Q: A phenylalanine sits on a helix at this site, with the binder's strands lying across it. What are the two proteins?

A: The target is an addiction module antidote protein of the HigA family, and its partner is a 78-residue minibinder. All structures and outcomes here are computed, not measured.

Q: I have the target sequence as: MTDFTTFETPAPHPGEHLREDYLPDYGLTAGALARAMGLKDRTRIERLIREKQPVTADTALRLARVFGTSADFWINLQTTHDLSKAAIAARDDLAKIQPLAPR

And the starting binder as: SKHKEYRNVNKDVGEYTLVELSRRRIVYLSDKETNLVYPIRYDIEKLSIESLIKEAKKYGLKLTEEEAKKIIEIIKSA

A model of the two together, with the target as the first chain:
């Protein structure tokens, strides 16, 4: 079992993987990806690759369709990023919380 | 697509599933219990059981030597 209090560094935002791996590997611009995903314009993808917004469920479903991954892959990358950041930021506060007695 | 060998790899690695590889030398491990996905970076020129265990430890993952060995086998076969 992974103990989230032992993160030494945040896991990368999913936008990094999209920006650094997927876009170059498929030769896509943010605009081309947005069009392939059926989005109105590139803003959502630009914010995602700048790591200014999370992968939402809608975005994960569209990415999965375009790239042939599971939607869960993207959602779980986002969750790992969020948990690692929160765990590091709140380490001292979390350490003060006492678990309730087992039922 | 040109990355089908890297996507949907989905190979069993002990407590993890190796879901995907990256040309940037990243393995994506999914924890079978939590489903969290951990991107573990590696250096192909220094790829070893010890280096993978060390890199995974940055995310609090405790890879066994057997798991690390399996990951290396998958990387080399890709």
């Amino acid at each position: 079992m992974t103990d989230f209090t032992t993160f030494e560094t945040p896991a990368p935002h999913p936008g990094e993987h999209l920006r650094e791996d997927y876009l170059p590997d498929y030769g896509l611009t943010a605009g081309a990806l947005a069009r392939a995903m059926g989005l109105k314009d590139r803003t959502r993808i630009e914010r995602l690759i700048r790591e200014k917004q999370p992968v939402t469920a809608d975005t994960a479903l569209r990415l999965a369709r375009v790239f042939g991954t599971s939607a869960d892959f993207w959602i779980n990358l986002q969750t790992t990023h969020d948990l690692s950041k929160a765990a590091i930021a709140a380490r001292d506060d979390l350490a003060k919380i006492q678990p309730l007695a087992p039922r | 697509s040109k990355h089908k060998e890297y996507r949907n790899v989905n190979k069993d690695v002990g407590e993890y599933t190796l879901v995907e590889l990256s040309r940037r030398r990243i393995v994506y491990l999914s924890d079978k219990e939590t489903n969290l996905v951990y991107p573990i970076r590696y250096d192909i020129e220094k790829l070893s059981i010890e280096s993978l265990i060390k890199e995974a430890k940055k995310y609090g993952l405790k890879l066994t030597e057997e798991e690390a060995k399996k990951i290396i086998e998958i990387i080399k076969s890709a």

Binder V37, on strand 5, touches target F73, N76 and L77, and its backbone hydrogen-bonds to T80. Is the binder predicted to be worse after V37->T?

A: No, it is predicted to bind better, so the mutation is kept. Threonine has valine's branched shape and makes the same contacts, while binder R24 trades its salt bridges for a contact with target P24. The contacts don't explain the gain.

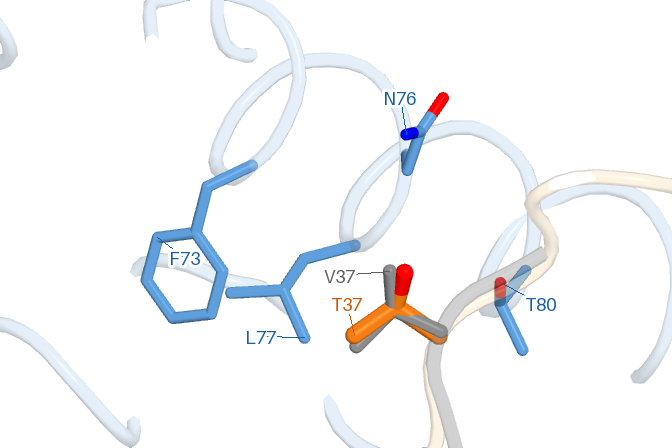
V37->T is shown by target F73, N76, L77 and T80, with the old side chain gray, the new one orange and target residues blue. In every panel, a dashed line is a polar contact in that particular model; the discussion ignores those that don't recur across predictions.

Q: Binder E20 hydrogen-bonds to target Y22 and touches F73, while binder Y59 rests on target T9, A11 and P12. How is binding affected by E20->R + Y59->W?

A: Very negatively, in the prediction. R20 gains salt bridges to target D21 and D25, and W59 swaps target T9 for F7, but binder T37 loses target F73. The larger side chains may disturb the fit, though neither can be blamed alone.

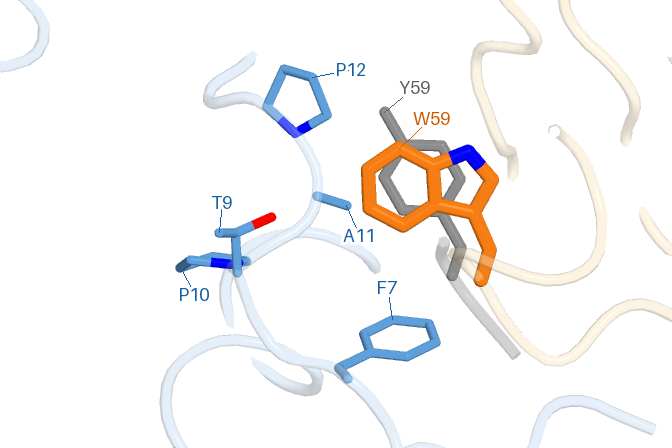
Y59->W is shown with target F7 and T9 through P12.

Q: Which direction does affinity move with just Y59->R, replacing that same helix 1 tyrosine?

A: Downward, by prediction. Arginine hydrogen-bonds to the backbone of target P10 but gives up the tyrosine's contacts. A flat ring probably suits this proline-rich loop better than a flexible, charged chain.

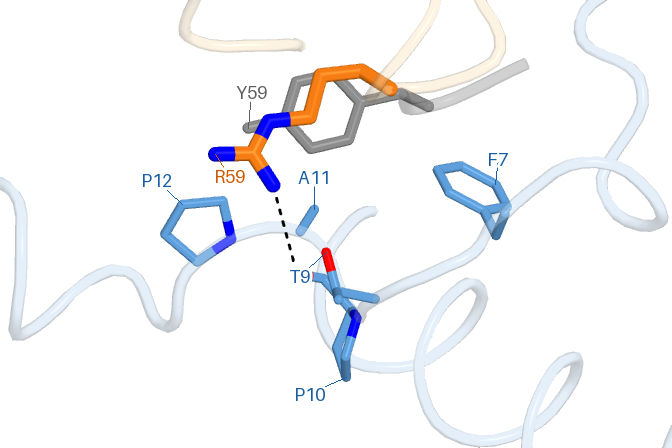
Y59->R is shown against target F7 and T9 through P12.

Q: Binder N35 makes a backbone hydrogen bond to target N76. I only have budget for variants that improve binding. Does N35->V qualify?

A: It doesn't; predicted binding is flat. Valine leans on target N76 in place of that bond, and gains and losses elsewhere seem to cancel. The best design so far still carries only V37->T.

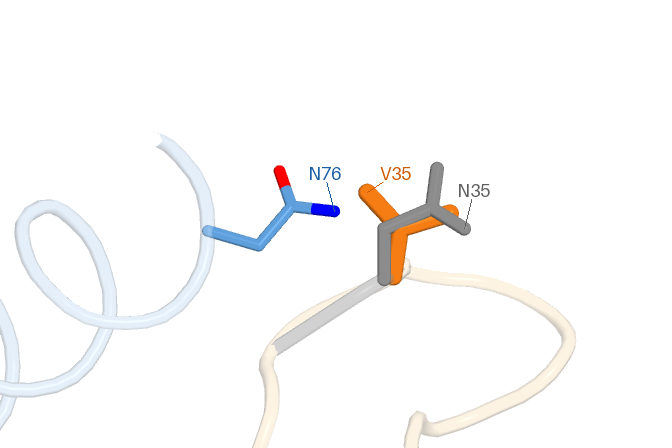
N35->V is shown beside target N76.

Q: Binder Y28 hydrogen-bonds to target H17 and D21 and lies against H17, F73 and L77. Binder T37 also touches the last two, plus target N76 and T80. Is the Y28->E + T37->S variant a poorer binder than the best design so far?

A: Yes, a poorer one in the model, and the pose shifts. E28 only grazes target F73, and S37 keeps F73 alone. Stripping a ring and a methyl group from this hydrophobic patch probably costs support, but their shares can't be separated.

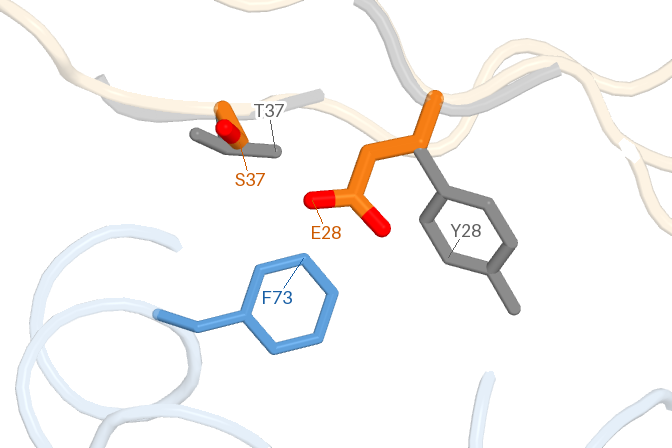
Y28->E + T37->S is shown near target F73, with the old binder laid onto the new pose.

Q: Binder P39 sits against target P12 and H17, and binder K58 makes backbone hydrogen bonds with target E8 and T9. Is the binder worse after P39->A + K58->I?

A: Yes, it is predicted to bind worse. A39 loses target P12 and hardly reaches H17. I58 still touches target T9 but keeps only the backbone bond to E8. Either change could loosen the hold on this loop.

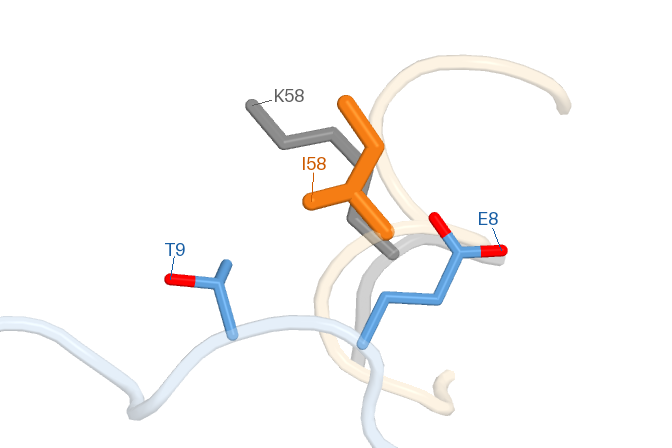
K58->I is shown with target E8 and T9.

Q: Binder L61, in a loop, just brushes target T2. How is binding affected by L61->F?

A: Negatively, according to the prediction. Phenylalanine makes no more of target T2, although binder D31 and E33 gain contacts at the target's N terminus. The contacts offer no clear cause.

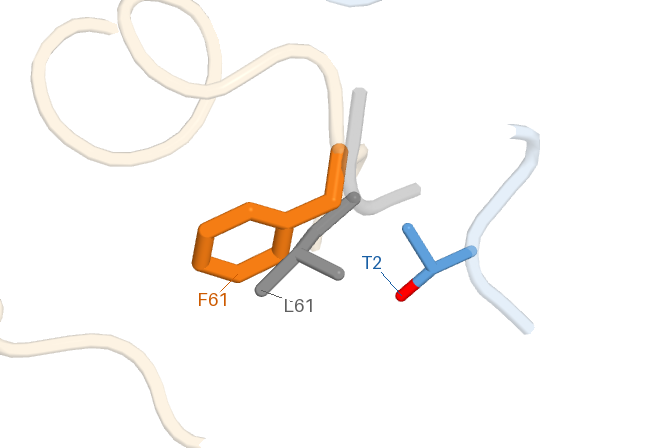
L61->F is shown near target T2.

Q: Binder R23, also in a loop, forms a salt bridge with target D25. Which way does affinity move with R23->E?

A: Downward, in the model. The salt bridge gives way to two negative charges close together, which likely repel.

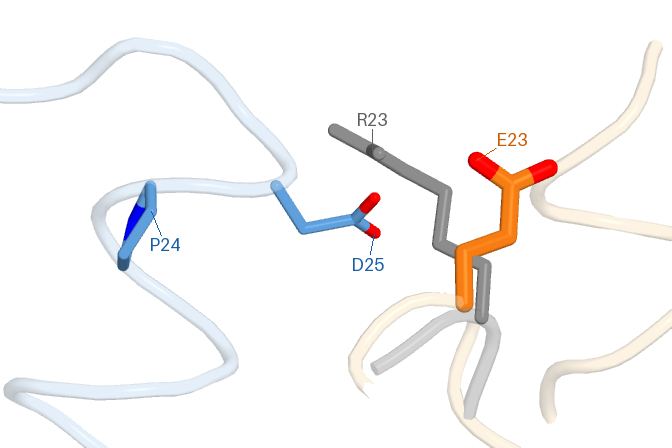
R23->E is shown with target P24 and D25.

Q: Take that same arginine along with binder Y38, which hydrogen-bonds to target T2 and touches T80. Does R23->H + Y38->H qualify as an improvement?

A: It doesn't; predicted binding goes down. H38 keeps both partners, while H23 touches target D25 without a salt bridge. Histidine is mostly uncharged, so the loss fits a preference for positive charge there, though the second mutation may contribute.

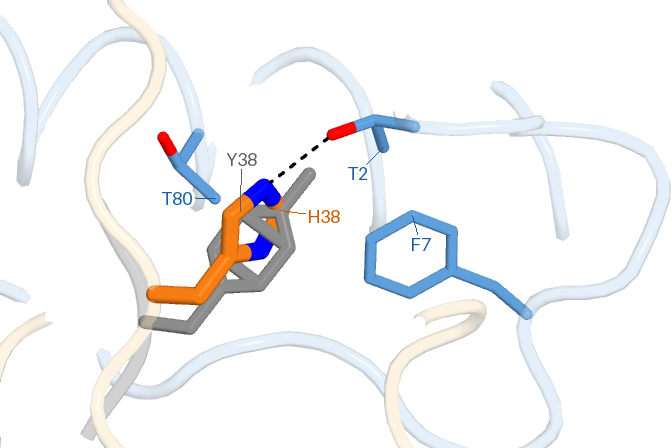
Y38->H is shown with target T2, F7 and T80.

Q: Binder R41, on strand 5, forms salt bridges with target E16 and E20. Is the R41->F variant a poorer binder?

A: Yes, it is expected to be poorer. The ring makes only glancing contact with target P12, E16 and H17. It probably cannot make up for the lost charge pairing on this acidic helix.

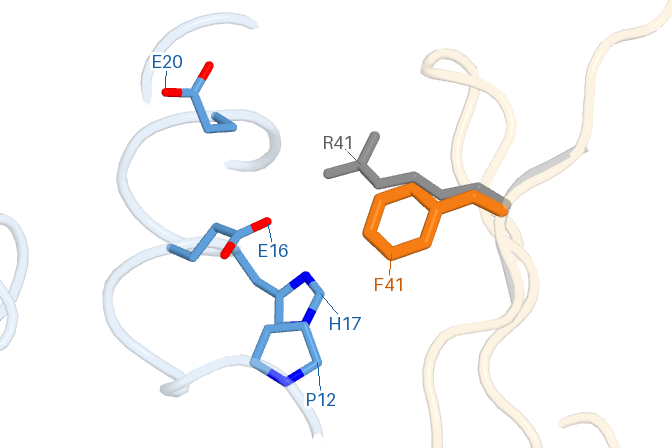
R41->F is shown with target P12, E16, H17 and E20.

Q: Binder K2 and E5, in the opening loop, have no lasting target contact in the best design so far. Is the binder worse after K2->P + E5->F?

A: No, it is predicted to bind better, and both mutations join V37->T. P2 stays clear of the target, while F5 settles against target D25 and Y26. Binder Y6 gains target D21 and Y22, although some contacts elsewhere go. Replacing an acid with a ring near acidic residues plausibly helps, but proline may share the credit.

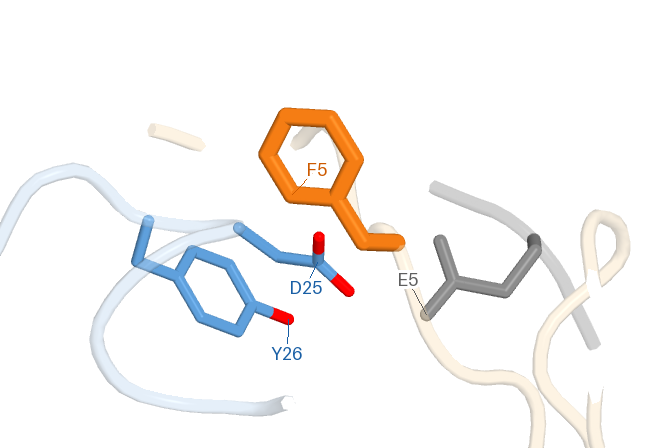
E5->F is shown by target D25 and Y26, with the old binder laid onto the new pose.

Q: Binder S22, on strand 3, now has no consistent partner on the target. How is binding affected by S22->N?

A: Positively, by prediction, so it is carried forward. Asparagine hydrogen-bonds to target D25, probably because its amide reaches farther than serine's hydroxyl. Binder H3 also takes over from F5 against target Y26.

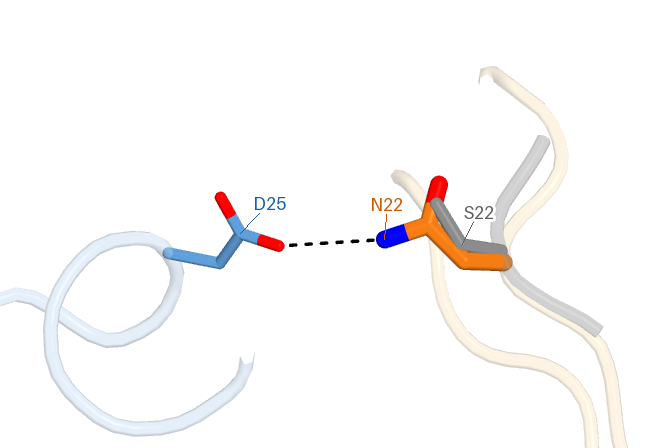
S22->N is shown beside target D25.

Q: Binder N8 skims target G68, T69 and S70, and binder E20 rests on target F73. Which direction does affinity move with N8->M + E20->D?

A: The computed affinity moves downward. M8 lies against target T69, and D20 keeps F73 while adding a hydrogen bond to target Y22. Binder H3 loses target Y26, but the contacts don't single out either mutation.

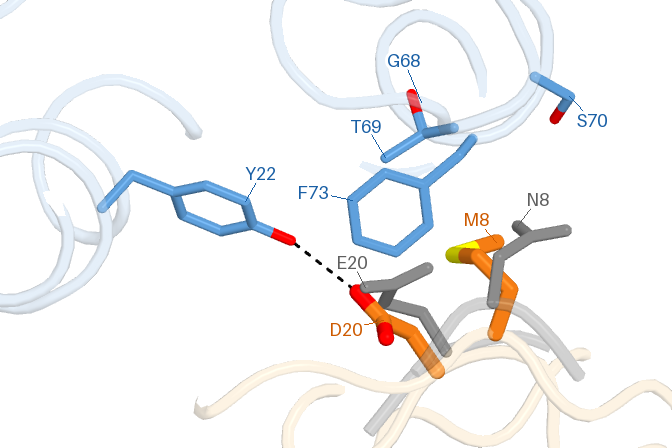
N8->M + E20->D is shown with target Y22, G68, T69, S70 and F73.

Q: Binder Y6 lies along target Y22, D25 and Y26, hydrogen-bonding to D25 and the D21 backbone. Binder N35 has its backbone bond to target N76. Does Y6->W + N35->H earn a place in my budget?

A: It doesn't; predicted binding is flat, so neither is kept. Tryptophan covers much the same surface and still bonds to target D25, though not to the D21 backbone. H35 retains the bond to target N76. Each seems to do roughly its predecessor's job.

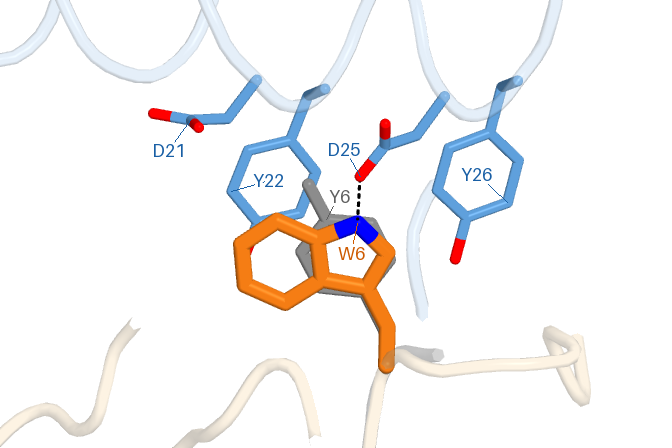
Y6->W is shown against target D21, Y22, D25 and Y26.

Q: Back at binder E20, which rests on target F73, is the E20->A variant a poorer binder?

A: No, an equivalent one in the prediction, and it isn't adopted. Alanine still touches target F73, suggesting the carboxylate adds little. Binder T37 loses that ring, while binder N8 gains target F67 and T69.

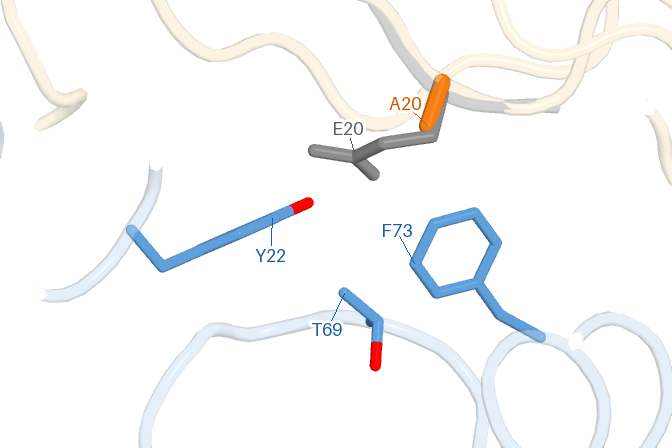
E20->A is shown with target Y22, T69 and F73.

Q: Binder N22 hydrogen-bonds to target D25. Is the binder worse after N22->Y?

A: Yes, it is predicted to bind worse. Tyrosine keeps a bond to target D25 and adds D21 and Y22, but binder Y6 loses its contact with target Y22 and its bond to the D21 backbone. Binder H3 loses target Y26 too. The ring probably competes with neighbors already using that surface.

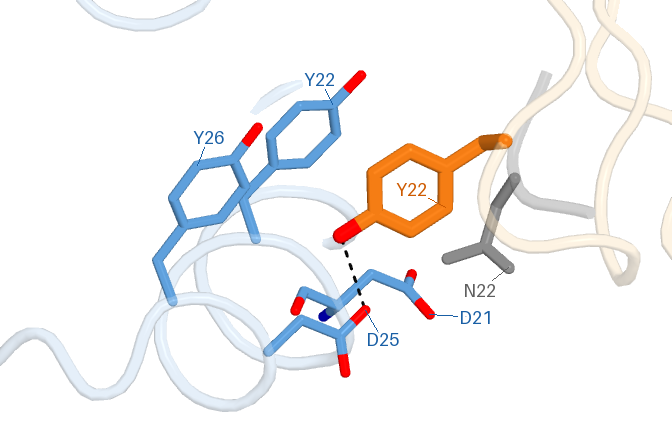
N22->Y is shown among target D21, Y22, D25 and Y26.

Q: Which design is best overall?

A: The one carrying K2->P + E5->F + S22->N + V37->T. It is predicted to bind far better than the start, with a confidently modelled interface.

Its sequence is: SPHKFYRNVNKDVGEYTLVELNRRRIVYLSDKETNLTYPIRYDIEKLSIESLIKEAKKYGLKLTEEEAKKIIEIIKSA

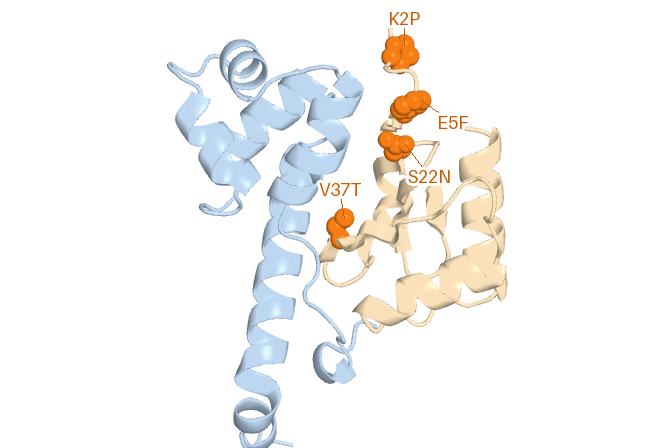
The whole final complex is shown with the target pale blue, the binder pale orange and side chains that differ from the start as orange spheres.

Q: What does this target want from a binder?

A: The predictions favor covering target F73 and L77 with an aromatic ring at binder position 28 and a small branched residue at 37, where threonine does best. Binder V19 and L36 extend that hydrophobic contact, and Y38 meets target F7 and T80. Against target P12, they favor keeping binder Y59 and P39.

Along the target's acidic stretch from E16 to D25, they favor arginine at binder 23 and 41, an aromatic at 6 and a compact hydrogen-bond donor at 22. Binder R25 also pairs with target D21 and D25. Proline at binder 2 and phenylalanine at 5 are supported only as a pair, while binder 35 accepts several side chains and 20 tolerates alanine.

They argue against an acid at binder 23, arginine at 59, shrinking 28 and 37 together, and bulky rings at 22, 41 or 61. A side chain's extra contacts may count for little if its neighbors lose theirs.